# Fitting a two-helix minibinder to nucleoside 2-deoxyribosyltransferase

The binder covers a largely helical surface near the C-terminus of nucleoside 2-deoxyribosyltransferase from Desulfopila aestuarii, where hydrophobic side chains lie among charged ones beside a short strand.

Target: MIKYMTSTLQAVYIYLGGNHKDQSSWREDFDKQLGVANISSTIPPLISINPFKRSINEKSADDIVARDMAILKDNRLKYVVLNSIDSFGSHSTGTASEMIIANYLKKPVITVINNSEENKAGWIHPFTQKFSSFIAHNLYDAVAWIVMDMKLNTEHRSLMEKISDFAAVYIPSIDDNYPFK

Starting binder: HKMTLKELAEAMLKDLAFDVKEFIKRFKSYGSKGNKKSLKKMAKKFEKLEEEMRELLKKALKKS

Structure prediction before any mutation:
């Protein structure tokens, strides 16, 4: 299998939003799943950004919000993952704001619903349904969606470039002129 | 042996088609609710990609 690109892939960044009071390891668990996905050589490296972790020195609320907005606006950040607060996909005020901002910026939002098995009614908050590109029931599924979306967006672009340049790069210079056949 | 340009492109399309089909199958029947629109959009995105790729192949092969 020929790799998509061997030396020039720019990393793609993923914003890990959600309740800043949640001290669970979900962001670390997400990073572990990204590590597994990054072993695959067919997509660019996926790197998470934890905005809670990047606030080293707590400053005014204005400073914190300005920093998070700058991160969300950055062209290298392509995906937003938001952990819901309940099994219905509800988001806290801050998380819902991140969801709406990401949609305004045309960046896909993946909402992760913890404890989805507790949702017997099957109802999902309408704003979460409307503004999420995907609703995942665990971190593994969220990463899987991002990987598939990346394959559709980046893999076909590389394939088109390879097809356009195939004869110049692949066939004549390696097999016909290499002395150790 | 060398793969032809057509053979290489078709192998890559087949691999991607398989990945898309398995993803949709997984999330239609397992663990996901309310994602019908997302999966339909993904399938449409692949269909558009396939069309663009086949047009590119047609142009590339005519130049040989």
């Amino acid at each position: 299998m020929i790799k998509y690109m061997t030396s020039t892939l720019q990393a793609v960044y993923i914003y890990l939003g959600g309740n800043h009071k949640d001290q669970s390891s979900w962001r670390e668990d997400f990073d572990k799943q990204l590590g597994v996905a990054n072993i695959s050589s067919t997509i660019p490296p996926l790197i998470s950004i934890n905005p809670f972790k990047r606030s080293i020195n707590e400053k005014s609320a204005d400073d914190i919000v300005a920093r998070d907005m700058a991160i969300l606006k950055d062209n290298r950040l392509k995906y937003v993952v938001l952990n819901s607060i309940d099994s219905f996909g509800s988001h806290s005020t801050g998380t819902a704001s991140e969801m709406i901002i990401a949609n305004y910026l045309k960046k896909p939002v993946i909402t992760v619903i913890n404890n989805s098995e507790e949702n017997k009614a099957g109802w999902i908050h309408p704003f979460t349904q409307k503004f999420s590109s995907f609703i995942a029931h665990n971190l593994y599924d969220a990463v899987a969606w991002i990987v598939m979306d990346m394959k559709l967006n980046t893999e076909h672009r590389s394939l088109m470039e390879k097809i356009s340049d195939f004869a110049a790069v692949y066939i004549p210079s390696i097999d016909d002129n290499y002395p150790f056949k | 042996h060398k793969m032809t340009l057509k053979e290489l492109a078709e192998a890559m399309l087949k691999d991607l088609a398989f990945d898309v089909k398995e993803f949709i199958k997984r999330f239609k029947s397992y663990g996901s609710k309310g994602n019908k629109k997302s999966l339909k959009k993904m399938a449409k995105k692949f269909e558009k990609l396939e069309e663009e790729m086949r047009e590119l192949l047609k142009k590339a092969l005519k130049k040989s």

All structures and outcomes here are computed, not measured. Each mutant is built on the baseline, the best design so far. Mutated residues belong to the binder, and the partners they touch belong to the target.

## Met12→Ile + Asp19→Asn + Asn35→Ala + Leu57→Val

Met12 touches Leu159, Asp19 pairs with Lys151, Asn35 hydrogen-bonds to Ile135's backbone, and Leu57 meets Ile163. How would you rate these mutations?

Very harmful, the prediction says. Ile12 moves to Lys162 and Val57 only grazes Ile163. The salt bridge and backbone bond disappear, plausibly costing two anchors.

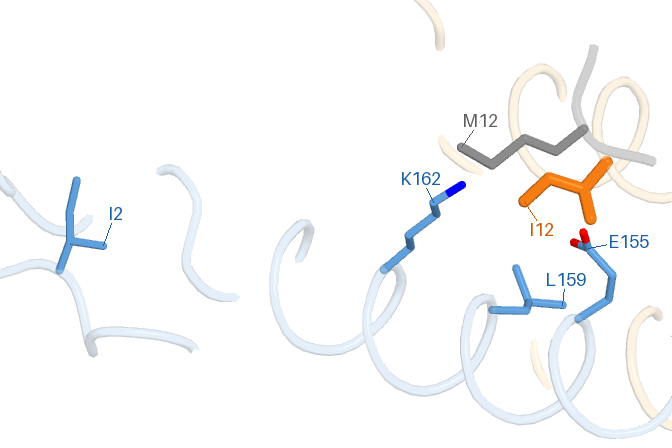
Met12→Ile near target Leu159 and Lys162, with the old side chain gray, the new orange and target residues blue. Only one of the repeated predictions is pictured each time, with dashes for its possible hydrogen bonds; the text goes by what most predictions agree on, which may be fewer bonds.

## Ala11→Leu + Lys37→Arg + Met42→Phe + Ser64→His

Only Met42, in the second helix, has steady partners: Trp145 and Met148. What are these mutations likely to do?

Enhance predicted binding, so this becomes the baseline. Phe42 additionally reaches Asp149 and Leu152, Arg37 bonds to Lys130's backbone, and His64 meets Phe166 and Tyr170. Broader packing may help, though credit cannot be divided.

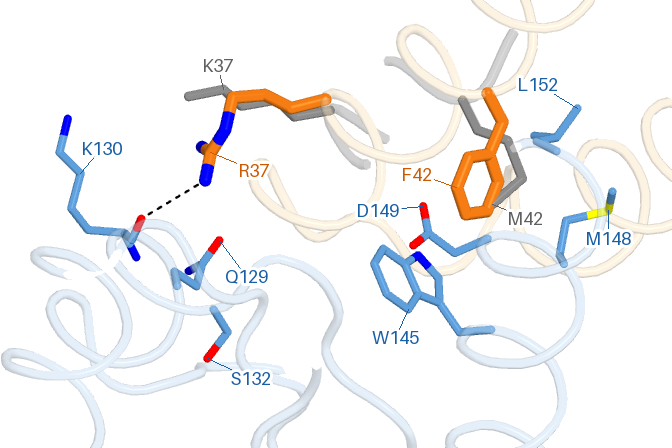
Met42→Phe and Lys37→Arg with target Lys130, Trp145, Met148 and Leu152.

## Tyr30→Ser + Gly34→Ala + Glu47→Asp

Tyr30, in the loop, contacts His137 and Asp141; Gly34 skims Gln129, Ser132 and Ser133; Glu47 has no partner. Is this mutant a stronger binder?

Yes, it is predicted stronger and is carried forward. Ser30 gives up its contacts, but Ala34 rests on Ile135, and Ala34's backbone, binder Ser32 and binder Arg37 all bond to Gln129. The start of the second helix apparently seats better.

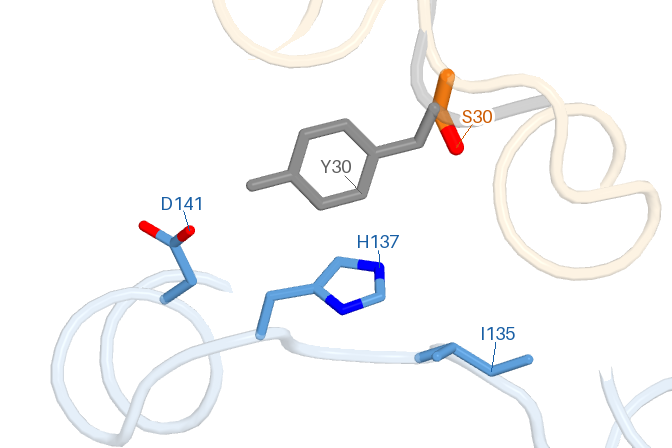
Tyr30→Ser beside target Ile135, His137 and Asp141.

## Met12→Arg + Glu51→Ala + Glu55→Arg

Met12 lies against Leu159, while neither glutamate engages the target. How do these mutations rate?

Neutral, most likely, and the baseline stays. None of the new side chains holds a steady contact, suggesting that Met12's packing is dispensable.

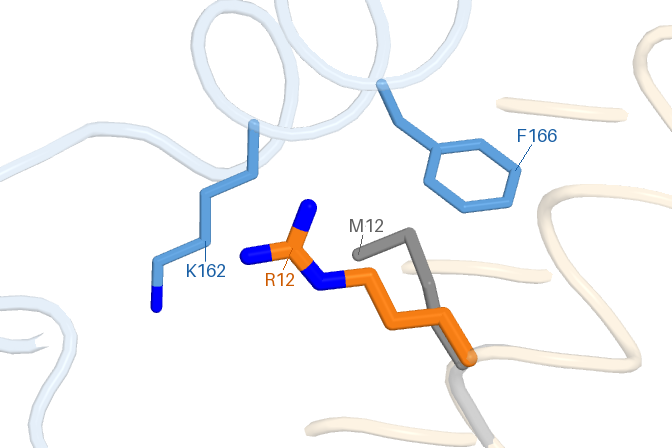
Met12→Arg near target Lys162 and Phe166, with the old binder overlaid on the new pose.

## Phe27→Tyr + Lys33→Met + Phe42→Tyr + Lys59→Arg

Phe27 touches Phe134 and Asp141, Phe42 covers the Trp145 patch, Lys33's backbone bonds to Gln129, and Lys59 is free. What should happen to binding?

It is expected to fall sharply. Tyr27 bonds to His137 and Asp141, and Tyr42 to Asp149, but the binder shifts and loses packing on Met148 and Leu152 from its first helix. Accommodating the hydroxyls may displace it.

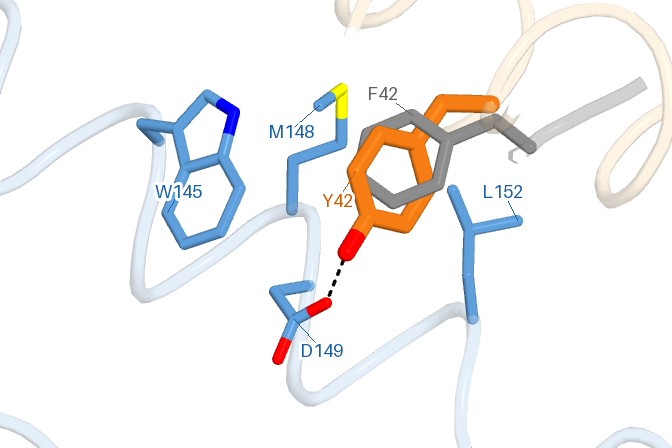
Phe42→Tyr among target Trp145, Met148, Asp149 and Leu152.

## Met12→Ile + Ala34→His + Phe46→Ile + Leu49→Phe

The original residues meet Leu159, Ile135 and Gln129, Leu152 (faintly), and His156, respectively. Does this mutant bind more strongly?

No, it is modelled as far weaker. His34 reaches Ile124, but the binder moves and its bonds to Gln129 vanish. Position 34 may have little room for a ring.

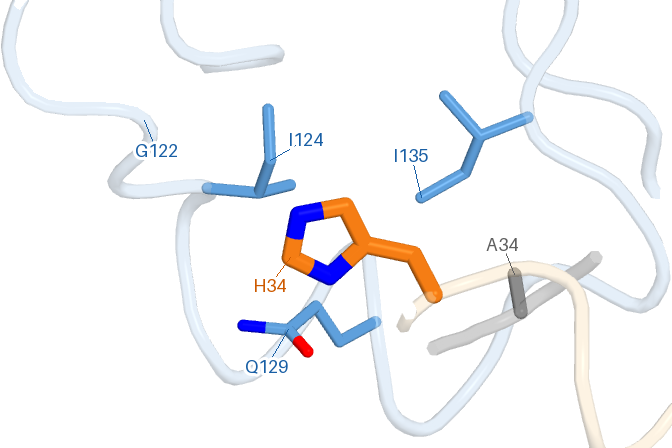
Ala34→His near target Ile124, Gln129 and Ile135, with the old binder overlaid on the new pose.

## Phe42→Tyr + Lys45→Asn + Phe46→Tyr + Glu52→Gln

Phe42 covers the Trp145 patch, Lys45 engages Asp149, Leu152 and Asn153, Phe46 brushes Leu152, and Glu52 is unpartnered. How would you judge this set?

Strongly harmful in the prediction. Tyr42 bonds to Trp145, but the binder repositions. Short, neutral Asn45 cannot replace lysine's salt bridge, one likely cost.

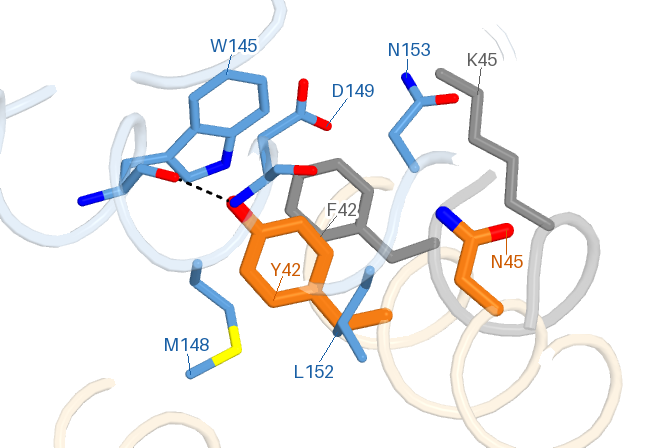
Phe42→Tyr and Lys45→Asn with target Trp145, Asp149 and Asn153.

## Asp19→Ile + Phe27→Arg + Ala34→Ile + Met53→Phe

These sites face Met148 and Lys151, Phe134 and Asp141, Gln129 and Ile135, and Met160, respectively. What is the likely effect?

Predicted binding drops steeply. No reliable placement emerges, so new contacts cannot be read. Removing an acid and an aromatic ring while enlarging position 34 could all contribute.

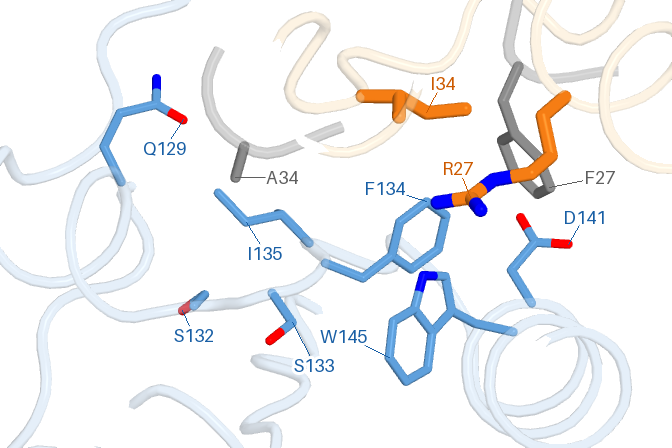
Phe27→Arg and Ala34→Ile near target Phe134, Ile135 and Asp141, with the mutant overlaid on the baseline pose.

## Met12→Val + Leu16→Trp + Phe27→Gln

Along the first helix, Met12 touches Leu159, Leu16 meets Lys151 and Leu152, and Phe27 meets Phe134 and Asp141. Is this a tighter binder?

No, it is computed to be much weaker. Trp16 loses Leu152 and the binder shifts. Gln27 bonds to Asp141, but probably replaces the ring's packing poorly.

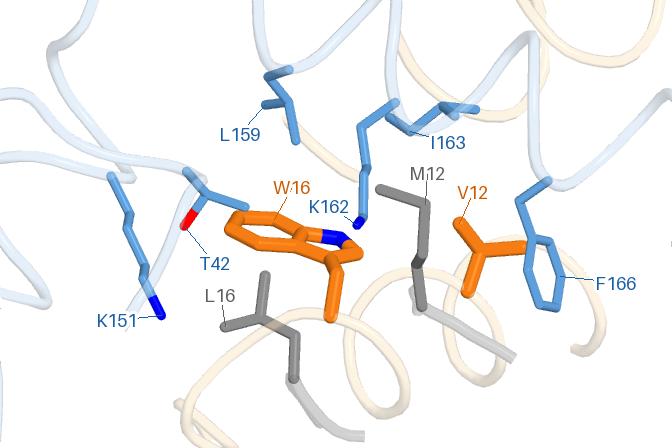
Leu16→Trp and Met12→Val near target Lys151, Leu159 and Ile163, with the old binder overlaid on the new pose.

## Leu5→Phe + Ala9→Gly + Asp19→Phe + Phe27→Tyr

Leu5 and Ala9 are now unengaged, Asp19 pairs with Lys151, and Phe27 rests on Phe134 and Asp141. How do these changes rate?

Most likely very harmful. Phe5 reaches Ile163 and Tyr27 adds hydrogen bonds, but the salt bridge goes and the shifted binder loses Ala34's contacts. Glycine may also loosen the helix.

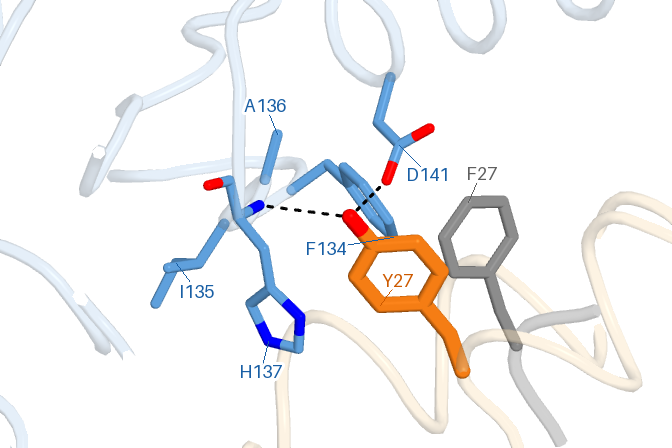
Phe27→Tyr with target Phe134, His137 and Asp141.

## Phe27→Arg + Arg37→Glu + Lys45→Val + Leu57→His

Phe27 contacts Phe134 and Asp141, Arg37 bonds to the backbone of Gln129, Lys130 and Ser132, Lys45 pairs with Asp149, and Leu57 is free. What might these mutations do?

Greatly diminish predicted binding. Arg27 pairs with Asp141, but the pose changes, Val45 keeps only Leu152, and Glu37 disengages. A carboxylate cannot donate hydrogen bonds to backbone carbonyls, a plausible part of the loss.

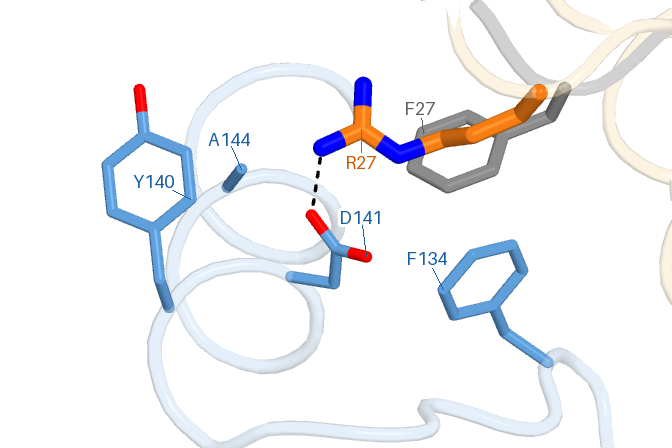
Phe27→Arg beside target Phe134 and Asp141.

## Ala9→Leu + Leu16→Phe + Leu57→Phe

Only Leu16 has steady partners, Lys151 and Leu152. Is the mutant stronger?

No, it is predicted weaker. Phe16 keeps both partners, but binder Asp19, Val20 and Phe23 each lose a packing contact. As with tryptophan, extra bulk here may lift the helix.

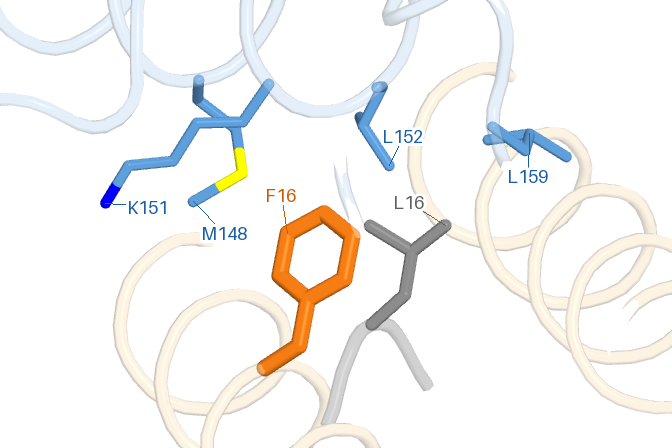
Leu16→Phe with target Met148, Lys151 and Leu152.

## Ala9→Leu + Val20→Lys + Phe27→Ser + Ser38→Lys

Ala9 is free, Val20 meets Met148 and Leu152, Phe27 meets Phe134 and Asp141, and Ser38 bonds to Trp145. What rating would you give?

Severely harmful, by prediction. Lys38 finds the backbone of Gln129 and Ser132, but the binder moves, and Lys20 and Ser27 scarcely reach the target. Lost hydrophobic packing probably matters.

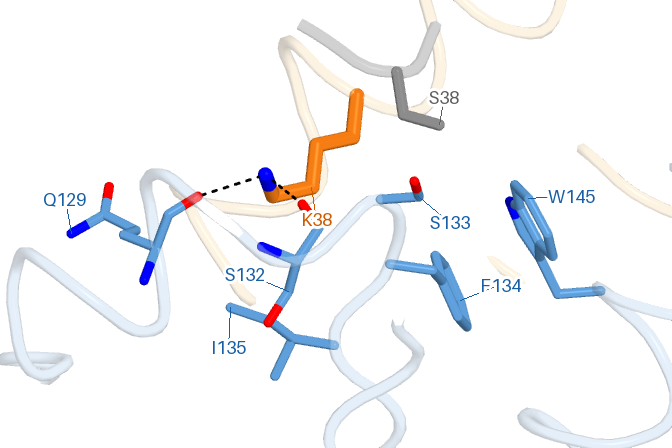
Ser38→Lys near target Gln129, Ser132 and Trp145.

## Leu8→Gln + Ser38→Ile + Leu56→Tyr

Ser38 bonds to Trp145, while neither leucine holds the target. How is binding likely to respond?

With a large predicted decline, and no dependable pose. Isoleucine lacks serine's hydroxyl and may crowd this site, although replacing the leucines could disturb the binder's fold.

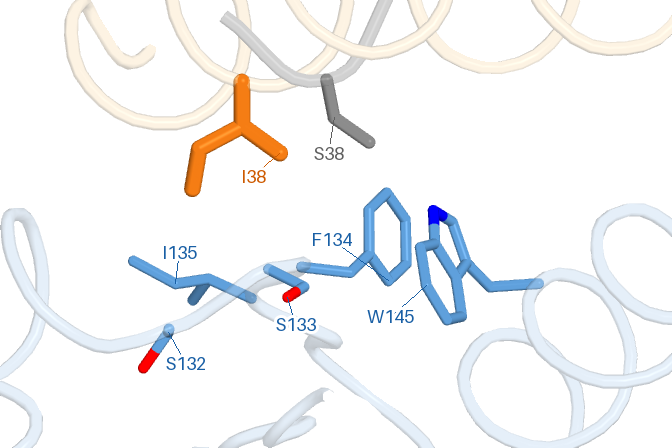
Ser38→Ile near target Ser133, Phe134 and Trp145.

## Leu5→Trp + Phe23→Trp + Leu49→Phe

Leu5 is unengaged, Phe23 nestles among Phe134, Ala144, Trp145 and Met148, and Leu49 touches His156. Does this mutant hold more tightly?

No, its modelled binding is far weaker. Trp5 reaches Ile163 and Ala167, but Trp23 loses Met148 and Phe49 loses His156 as the binder shifts. The pocket may be too small for tryptophan.

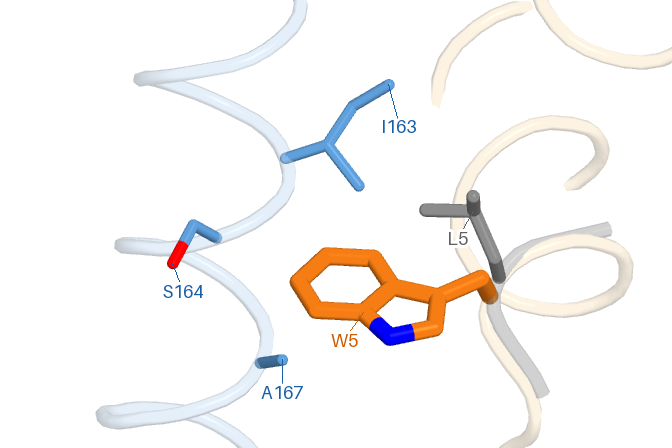
Leu5→Trp near target Ile163 and Ala167, with the old binder overlaid on the new pose.

## Phe23→Lys + Ser32→Gly + Phe46→Val

Phe23 fills that pocket, Ser32 bonds to Gln129, and Phe46 grazes Leu152. How would you assess these mutations?

Very harmful, most likely, with no trustworthy pose predicted. Placing a charge in a hydrophobic pocket is a reasonable suspect, though untested alone.

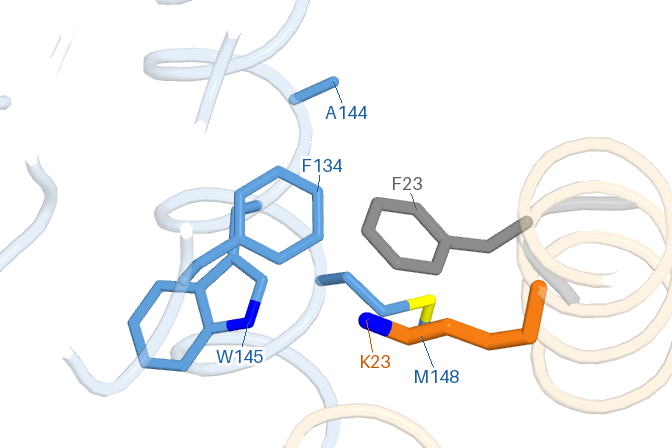
Phe23→Lys near target Phe134, Ala144, Trp145 and Met148, with the mutant overlaid on the baseline pose.

## What this target wants

The best design carries Ala11→Leu + Tyr30→Ser + Gly34→Ala + Lys37→Arg + Met42→Phe + Glu47→Asp + Ser64→His. Its interface is confidently modelled, and its predicted binding far exceeds the starting binder's.

Final binder: HKMTLKELAELMLKDLAFDVKEFIKRFKSSGSKANKRSLKKFAKKFDKLEEEMRELLKKALKKH

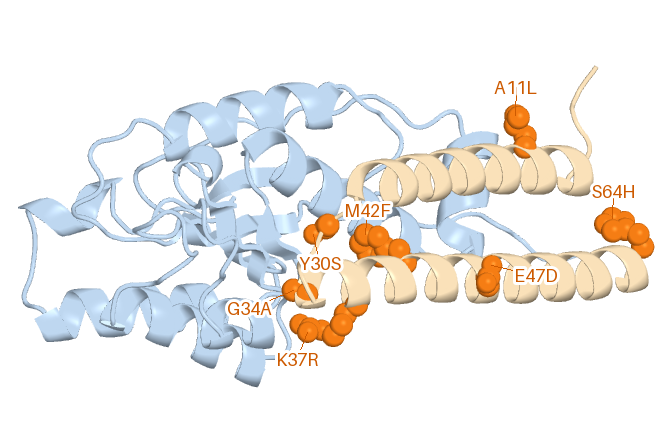
The final complex, with the target pale blue, the binder pale orange and changed side chains as orange spheres.

Because mutations came in groups, individual preferences are inferences. The predictions favor phenylalanines at binder positions 23, 27 and 42 over target Phe134, Trp145 and Met148, with modest aliphatic side chains at 16 and 20 against target Leu152. Around this core, they favor binder Asp19, Arg26 and Lys45 opposite target Lys151, Asp141 and Asp149.

Near target Gln129 and the strand, they favor small binder residues at 32, 34 and 38, with Asn35 and Arg37 bonding to the target's backbone. They disfavor enlarging positions 16, 23, 34 or 38, adding polar groups to the core, and removing the salt bridges, even when the replacement makes new contacts.